Student: An arginine sits on a strand at this site, with two binder phenylalanines against it. The target is a DUF1259 domain-containing protein from Weizmannia acidilactici, and the binder is a nanobody, numbered sequentially.

Target: MIVSHPFCVVQRLRNINATILGRRTRSTLSLPFALSFENNRNGRTLNLGETVILENEINPFLTALRKRGITVTAVHNHRLFDSPRLMYMHWENVGNPFEFAQNSISTAKEAGLF

Starting nanobody: QVQLVESGGGSVQAGGSLRLSCAASGNISQFFNIGWFRQGPGKEREGVASILSFFDQPYYTDSVKGRFTISQDNAKNTIYLQMNSLKPEDTAMYFCAGTTKLTRDPLNPKKYQYWGRGTQVTVSS

Predicted complex (target, then binder):
Amino acid sequence: MIVSHPFCVVQRLRNINATILGRRTRSTLSLPFALSFENNRNGRTLNLGETVILENEINPFLTALRKRGITVTAVHNHRLFDSPRLMYMHWENVGNPFEFAQNSISTAKEAGLF
Amino acid sequence: QVQLVESGGGSVQAGGSLRLSCAASGNISQFFNIGWFRQGPGKEREGVASILSFFDQPYYTDSVKGRFTISQDNAKNTIYLQMNSLKPEDTAMYFCAGTTKLTRDPLNPKKYQYWGRGTQVTVSS
């Protein structure tokens, strides 16, 4: 459910063939694409996005998010011993949660994450 | 354009099971929500079950929770409705429907723009 109390999280795993310390990973800690929605005030929520992202996907996804007026707030790695290099990007706004979700999904598809 | 084609309807005794399928002619990933709706004799069309396809998140009307399961197979461009413990009140024409916009009301038929022709389910007592 995109809107629920006190918060809602939706997520899926990206289909990246990755290892950490030489072991295959399919963990929600390593390969998530996730959105959260909370603090609903008159149909406007705090909306947060996070995804695992490959280095060559960062600028396309960032550019497409910024064209939609969505704030990109962080780009970083979580781990030192992954293959391929796994980066993580975060984006956010305050607004209609269904618009944020639709824009996040559409932008991810446009940028080739899915 | 995308076309939706239902199959799997039929007649069963109360307590029985049926599995409905909805095949899309185009890529079902263009839908944010896709699901099943029904219209019984003398009743308005109502939502039964739908799925937020990208996150595989299902929604059910209260009368079918625990009895019906919606699922999707993206490789086959198909969604399913597994209907167990069927009751005579489940008798209806069942429609597959999709929408290209996210909605806060995923079981509201007015939010859906793409419809199949329907498949009849009849449950006898």

Tutor: That is target Arg12. All structures and binding effects here are computed estimates, not measurements. Edited residues always belong to the binder, and the residues they touch to the target.

Student: Take Gln57 to Ile, Lys101 to Arg, Leu102 to Ile and Arg104 to Asp. In CDR2, Gln57 grazes Met1 and Val10. In CDR3, Lys101 grazes Gln102, Leu102 contacts Ile2, Phe98, Ala101 and Gln102, and Arg104 meets Phe98. Does the hold loosen?

Tutor: No, the predicted hold is firmer, and this becomes the parent sequence. Ile57 settles against Val10 and Arg101 against Gln102. Ile102 loses Ile2 but keeps a backbone hydrogen bond to Gln102, and Asp104 still meets Phe98. The added packing may help, though no edit is isolated.

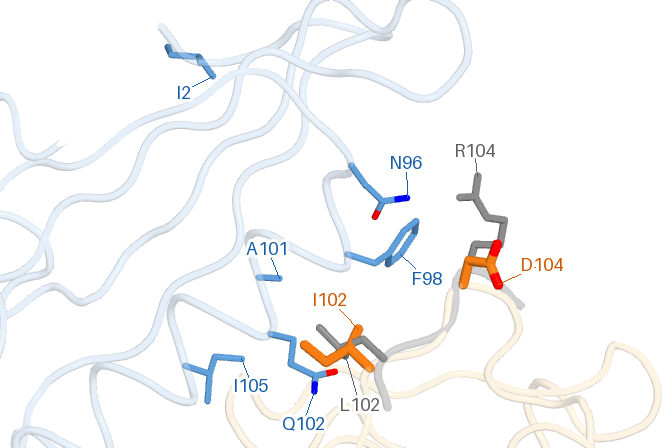
Leu102 to Ile and Arg104 to Asp near target Phe98 and Gln102, with old side chains gray, new ones orange and target residues blue. Here and below, any dashes link polar atoms that lie close in one sampled model; the text goes by what most predictions agree on, which may be fewer bonds.

Student: Do Ser29 to Pro, Phe32 to Leu, Phe55 to Met and Arg101 to Lys make a weaker binder? In CDR1, Ser29 has a backbone hydrogen bond to Lys109, and Phe32 contacts Ile105 and, like Arg101, Gln102. Phe55 in CDR2 lies among Val10, Gln11, Arg12, Phe33, Leu35 and Ile105.

Tutor: Yes, far weaker in prediction, so the parent sequence stays. No reliable pose emerges, perhaps because two interface rings go at once.

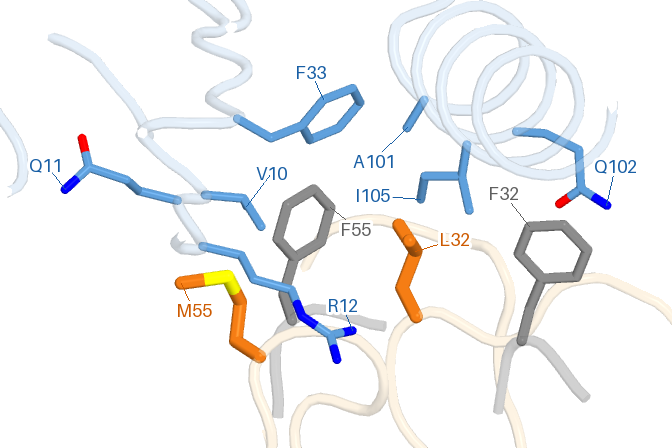
Phe55 to Met and Phe32 to Leu near target Val10 and Ile105.

Student: A colleague expects poorer binding from Phe55 to Asn, in that cluster, with Asp104 to Val, beside Phe98. Is that so?

Tutor: Yes, predicted binding is far poorer, with no dependable placement. A small polar amide probably suits that largely hydrophobic patch badly.

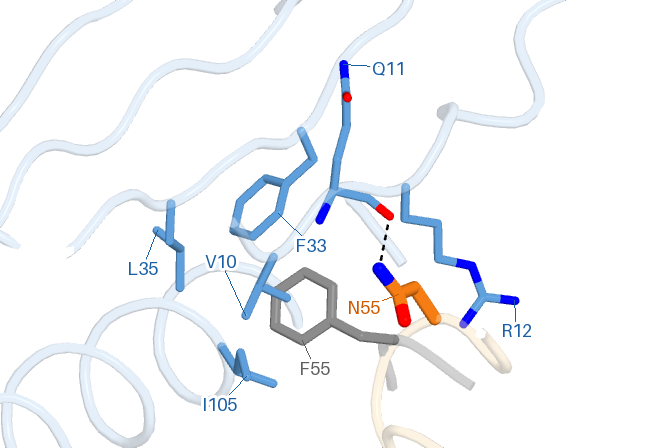
Phe55 to Asn near target Val10, Phe33 and Leu35.

Student: Good or bad for binding: Ser29 to Asp, Thr100 to Asp and Lys110 to Glu? Ser29 bonds to Lys109, Thr100 brushes Gln102, and Lys110 has no stable contact.

Tutor: Neither, as modelled, so the edits are dropped. Asp29 keeps the backbone bond, which plausibly needs no particular side chain. Asp100 only brushes Gln102, and Arg101 loses its packing there.

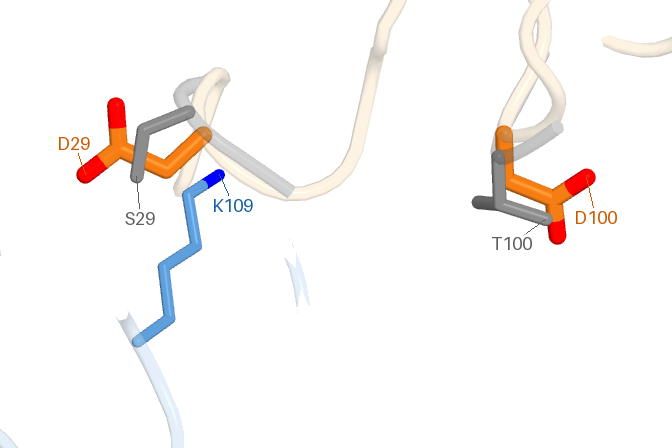
Ser29 to Asp and Thr100 to Asp, with target Lys109.

Student: Is the hold reduced by Gln30 to Asp and Phe31 to Leu, at CDR1 positions without lasting contacts, plus Thr100 to Asp beside Gln102?

Tutor: No, it is predicted to tighten, and all three carry forward. Asp100 now makes a backbone hydrogen bond to Gln102, while the other two still lack steady contacts. Asp100 brought no gain in the previous variant, so it cannot simply take the credit.

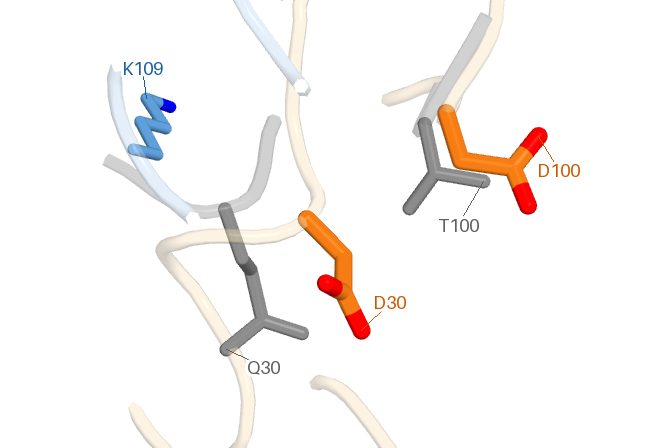
Thr100 to Asp and Gln30 to Asp, with target Lys109.

Student: Do Phe54 to Pro and Thr103 to Ser weaken binding? Phe54 in CDR2 contacts Arg12, Phe33, Ile105, Lys109 and Phe114, with a backbone hydrogen bond to Arg12. Thr103 skims Phe98.

Tutor: Yes, predicted binding is much weaker. Pro54 keeps the bond but packs only against Ile105, and Ser103 skims Met1 and Phe98. The backbone bond apparently cannot make up for the ring's broad packing.

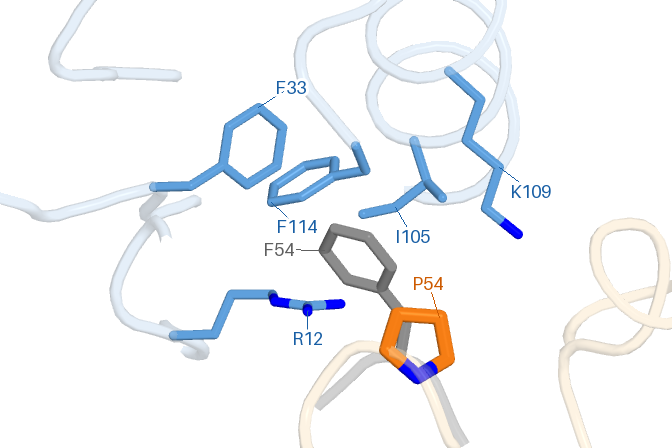
Phe54 to Pro near target Arg12, Ile105 and Phe114.

Student: Is it true that Phe32 to Tyr, Phe55 to Tyr, Asp100 to Tyr and Asp104 to Leu give poorer binding? Both rings touch Ile105, Asp100 bonds to Gln102, and Asp104 meets Phe98.

Tutor: Yes, far poorer in prediction, without a trustworthy pose. A hydroxyl may be hard to bury at position 55, but four edits obscure the cause.

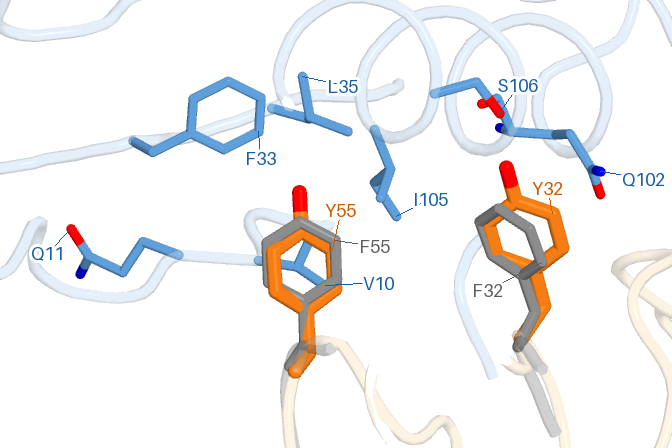
Phe55 to Tyr and Phe32 to Tyr, overlaid on the earlier pose near target Ile105.

Student: Good or bad: Ser29 to Thr, Phe32 to Leu, Phe54 to Tyr and Arg101 to Ser? Ser29 and Phe54 reach Lys109, while Phe32 rests on Gln102 and Arg101 grazes it.

Tutor: Very bad for predicted binding, and the pose is unresolved. Altering two packed rings is a plausible cause.

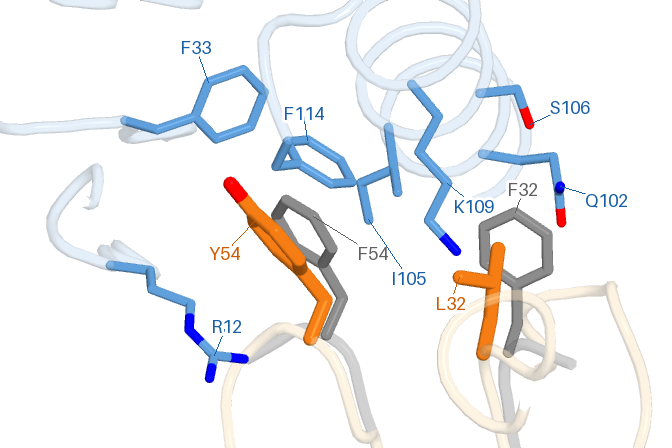
Phe54 to Tyr and Phe32 to Leu near target Arg12 and Gln102.

Student: Do Leu52 to Val, Phe55 to Ile and Asp104 to Tyr loosen the hold? Leu52 lies against Ile2, Phe55 in its cluster and Asp104 against Phe98.

Tutor: Yes, the computed hold drops sharply, leaving no credible pose. Hydrophobicity alone may be insufficient at position 55, though the other edits could contribute.

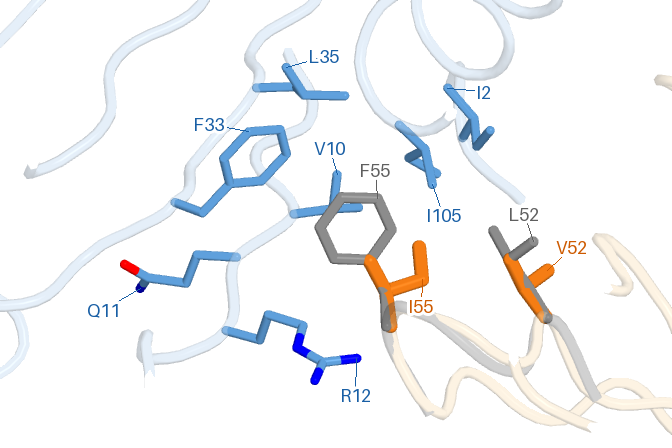
Phe55 to Ile and Leu52 to Val, overlaid on the earlier pose near target Ile2 and Val10.

Student: Is the binder weaker with Leu52 to Pro, Phe54 to Leu and Tyr59 to Phe? These touch Ile2, the Arg12 patch and Met1, respectively.

Tutor: Yes, it is expected to be far weaker, and it cannot be placed reliably. Proline might distort CDR2 just as the loop loses a ring.

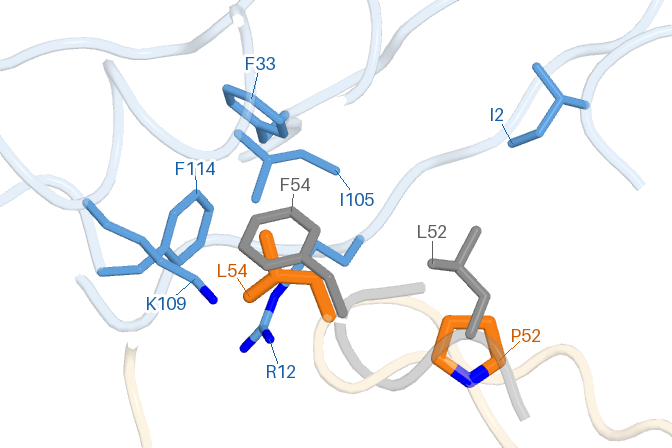
Phe54 to Leu and Leu52 to Pro near target Ile2 and Arg12.

Student: My colleague suspects poorer binding from Leu52 to Tyr, Phe54 to Met, Phe55 to Gln and Asp104 to Phe. The old residues cover Ile2, the patch around Phe33, and Phe98. Do you agree?

Tutor: Yes, modelled binding is far poorer, with no settled pose. New rings elsewhere seem unable to replace the phenylalanine pair.

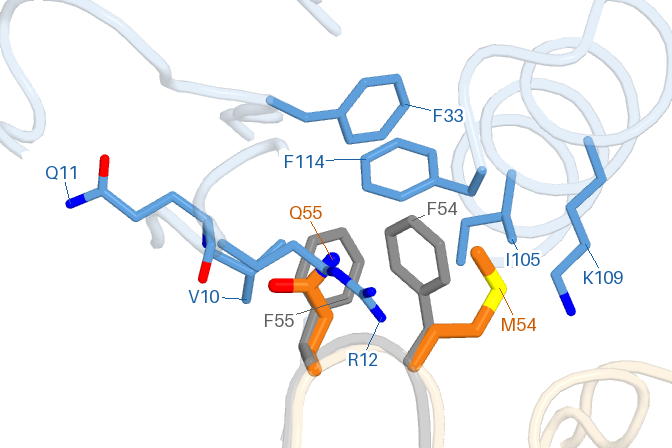
Phe55 to Gln and Phe54 to Met, overlaid on the earlier pose near target Phe33.

Student: Good or bad: Asn33 to Tyr in CDR1 and Thr99 to Ala in CDR3? Neither old residue touches the target consistently.

Tutor: Good, by prediction, and this variant becomes the parent sequence. Neither new residue makes steady contact, and Asp100 loses its bond to Gln102, so the contacts do not explain the gain.

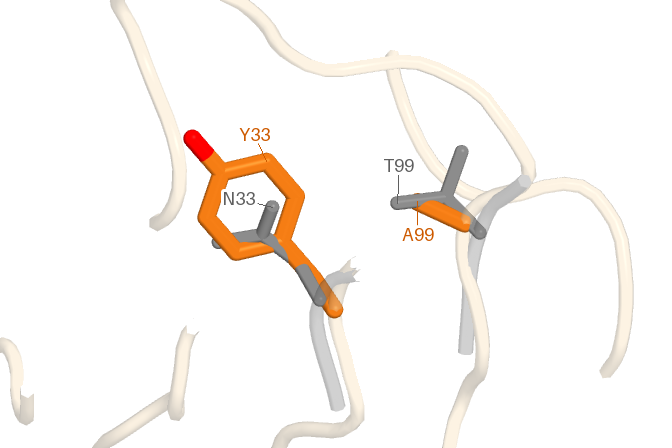
Asn33 to Tyr and Thr99 to Ala, with no target residue close enough to draw.

Student: Do Tyr59 to Glu and Asp100 to Ala reduce the hold? Tyr59 rests on Met1, and Asp100 now just brushes Gln102.

Tutor: No, the predicted hold is about the same, and the parent sequence stays. Glu59 only grazes Met1, and Ala100 brushes Gln102, suggesting both contacts are peripheral.

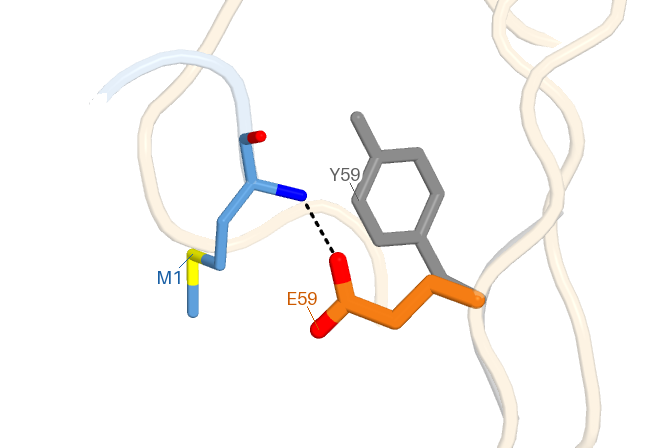
Tyr59 to Glu beside target Met1.

Student: Do Leu52 to Phe, Phe55 to Thr, Ile57 to Met and Thr103 to Ser weaken binding? Leu52 now skims Ile2, Phe55 and Ile57 share Val10, and Thr103 skims Phe98.

Tutor: Yes, computed binding is weaker. Phe52 gains Met1 and Ile105, Phe54 gains Val10, and Arg101 regains Gln102. But Thr55 merely grazes Val10 and Gln11, and Met57 leaves Val10, losses that probably outweigh the gains.

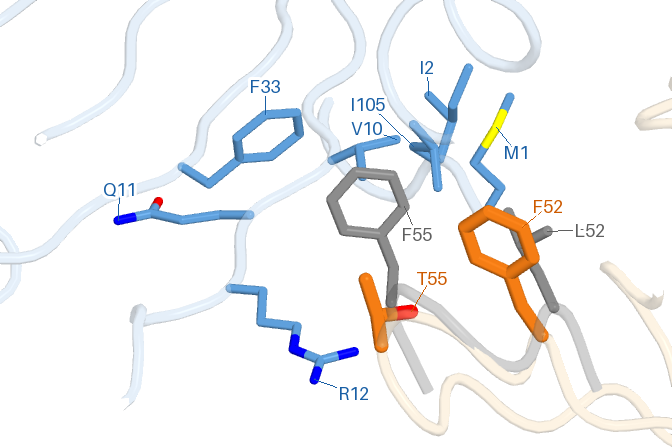
Phe55 to Thr and Leu52 to Phe near target Met1, Val10 and Ile105.

Student: Is binding poorer, as my colleague thinks, with Ser29 to Arg, Phe55 to Glu, Ile57 to Trp and Thr103 to Arg? Ser29 now grazes Lys109, and the others meet Val10 or skim Phe98.

Tutor: Yes, far poorer in prediction, and the pose changes. Glu55 forms a salt bridge with Lys109, while Trp57 takes the patch that Phe54 covers in the parent sequence. The charge is probably unwelcome in the hydrophobic cluster.

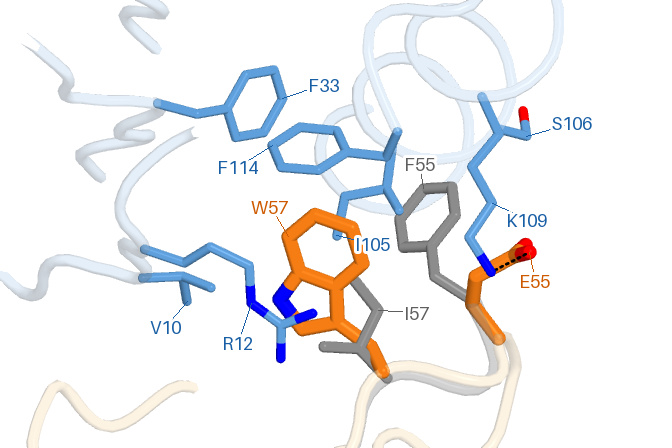
Phe55 to Glu and Ile57 to Trp near target Lys109, with the old binder overlaid on the new pose.

Student: Good or bad: Phe32 to Tyr, Phe54 to Trp, Arg101 to His and Ile102 to Met? Phe54 covers the Arg12 patch, and the others border Gln102.

Tutor: Bad for predicted binding. Each new residue keeps its predecessor's contacts, but Phe55 loses Arg12. The larger Trp54 might nudge its neighbour, though the contacts explain little.

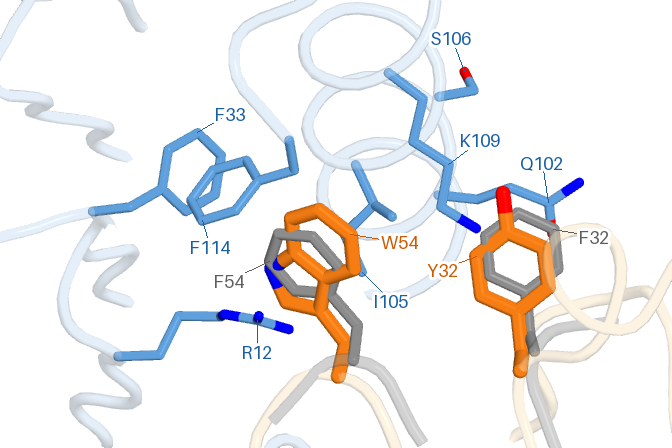
Phe54 to Trp and Phe32 to Tyr near target Arg12 and Gln102.

Student: Does the hold slacken with Phe54 to Leu, on that same patch, and Tyr59 to Arg, beside Met1?

Tutor: Yes, the modelled hold is reduced. Leu54 loses Lys109 and Arg59 leaves Met1, although Leu31 gains a backbone bond to Lys109 and Arg101 packs against Gln102. Leucine may fill the patch less fully than phenylalanine.

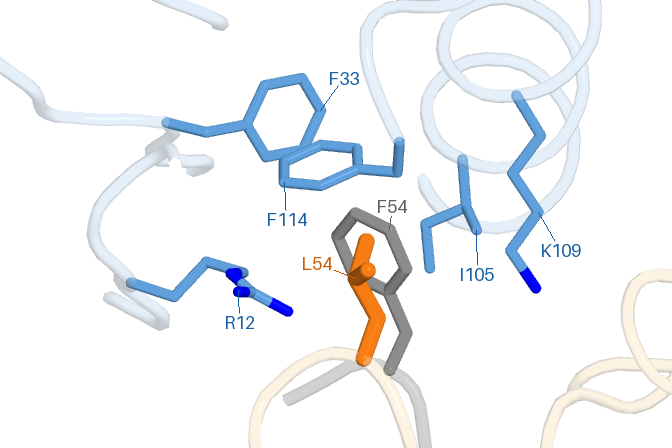
Phe54 to Leu near target Arg12, Lys109 and Phe114.

Student: Do Ser29 to His, Leu31 to Ile and Phe55 to Trp make a weaker binder? The first two graze Lys109, and Phe55 occupies its cluster.

Tutor: Yes, weaker in prediction. His29 bonds to Lys109 and packs there, while Ile31 loses touch. Trp55 gains Ile2 and Ala101 but loses Phe33, and Ile57 comes off Val10, suggesting that the bigger ring fits less well.

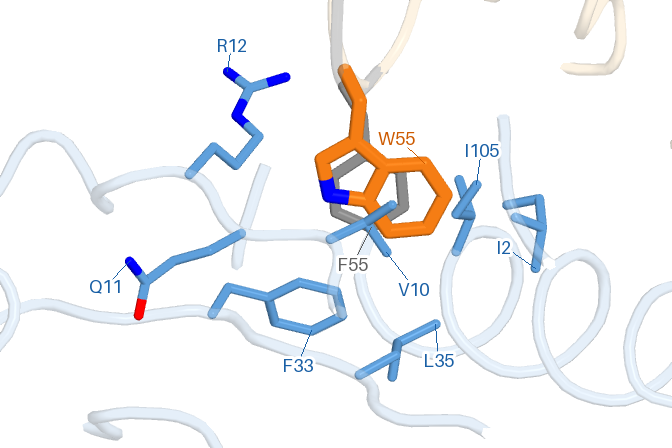
Phe55 to Trp near target Ile2, Val10 and Phe33.

Student: Which design is best overall?

Tutor: The last parent sequence, carrying Asp30, Leu31, Tyr33, Ile57, Ala99, Asp100, Arg101, Ile102 and Asp104. It is predicted to bind far better than the start, with a confidently modelled interface.

Final nanobody: QVQLVESGGGSVQAGGSLRLSCAASGNISDLFYIGWFRQGPGKEREGVASILSFFDIPYYTDSVKGRFTISQDNAKNTIYLQMNSLKPEDTAMYFCAGADRITDDPLNPKKYQYWGRGTQVTVSS

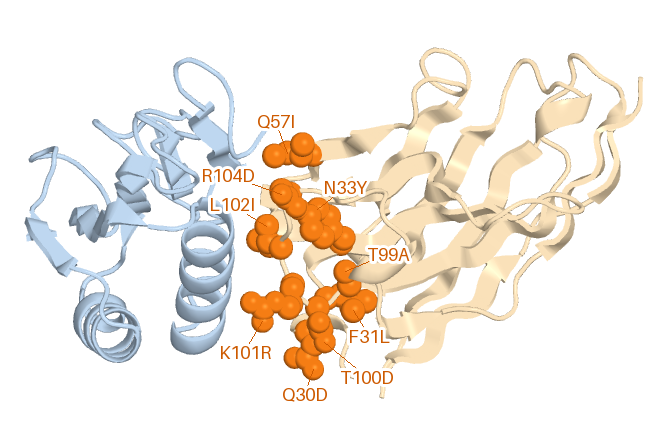
The final complex, with target pale blue, binder pale orange and side chains changed from the start as orange spheres.

Student: What does this target want from a binder?

Tutor: The predictions favor phenylalanine at binder positions 54 and 55, covering target Arg12, Phe33, Ile105 and their neighbours, with a backbone bond to Arg12. Around that core, they favor binder Phe32 against Gln102 and Ile105, a branched hydrophobic Ile57 on Val10, and Ile102 against Phe98 and Ala101 with its backbone bond to Gln102. Binder positions 29, 59 and 100 appear more tolerant. Avoid smaller, polar, charged or bulkier replacements for the central pair: every variant altering either ring fares worse in prediction, though each carries other edits too.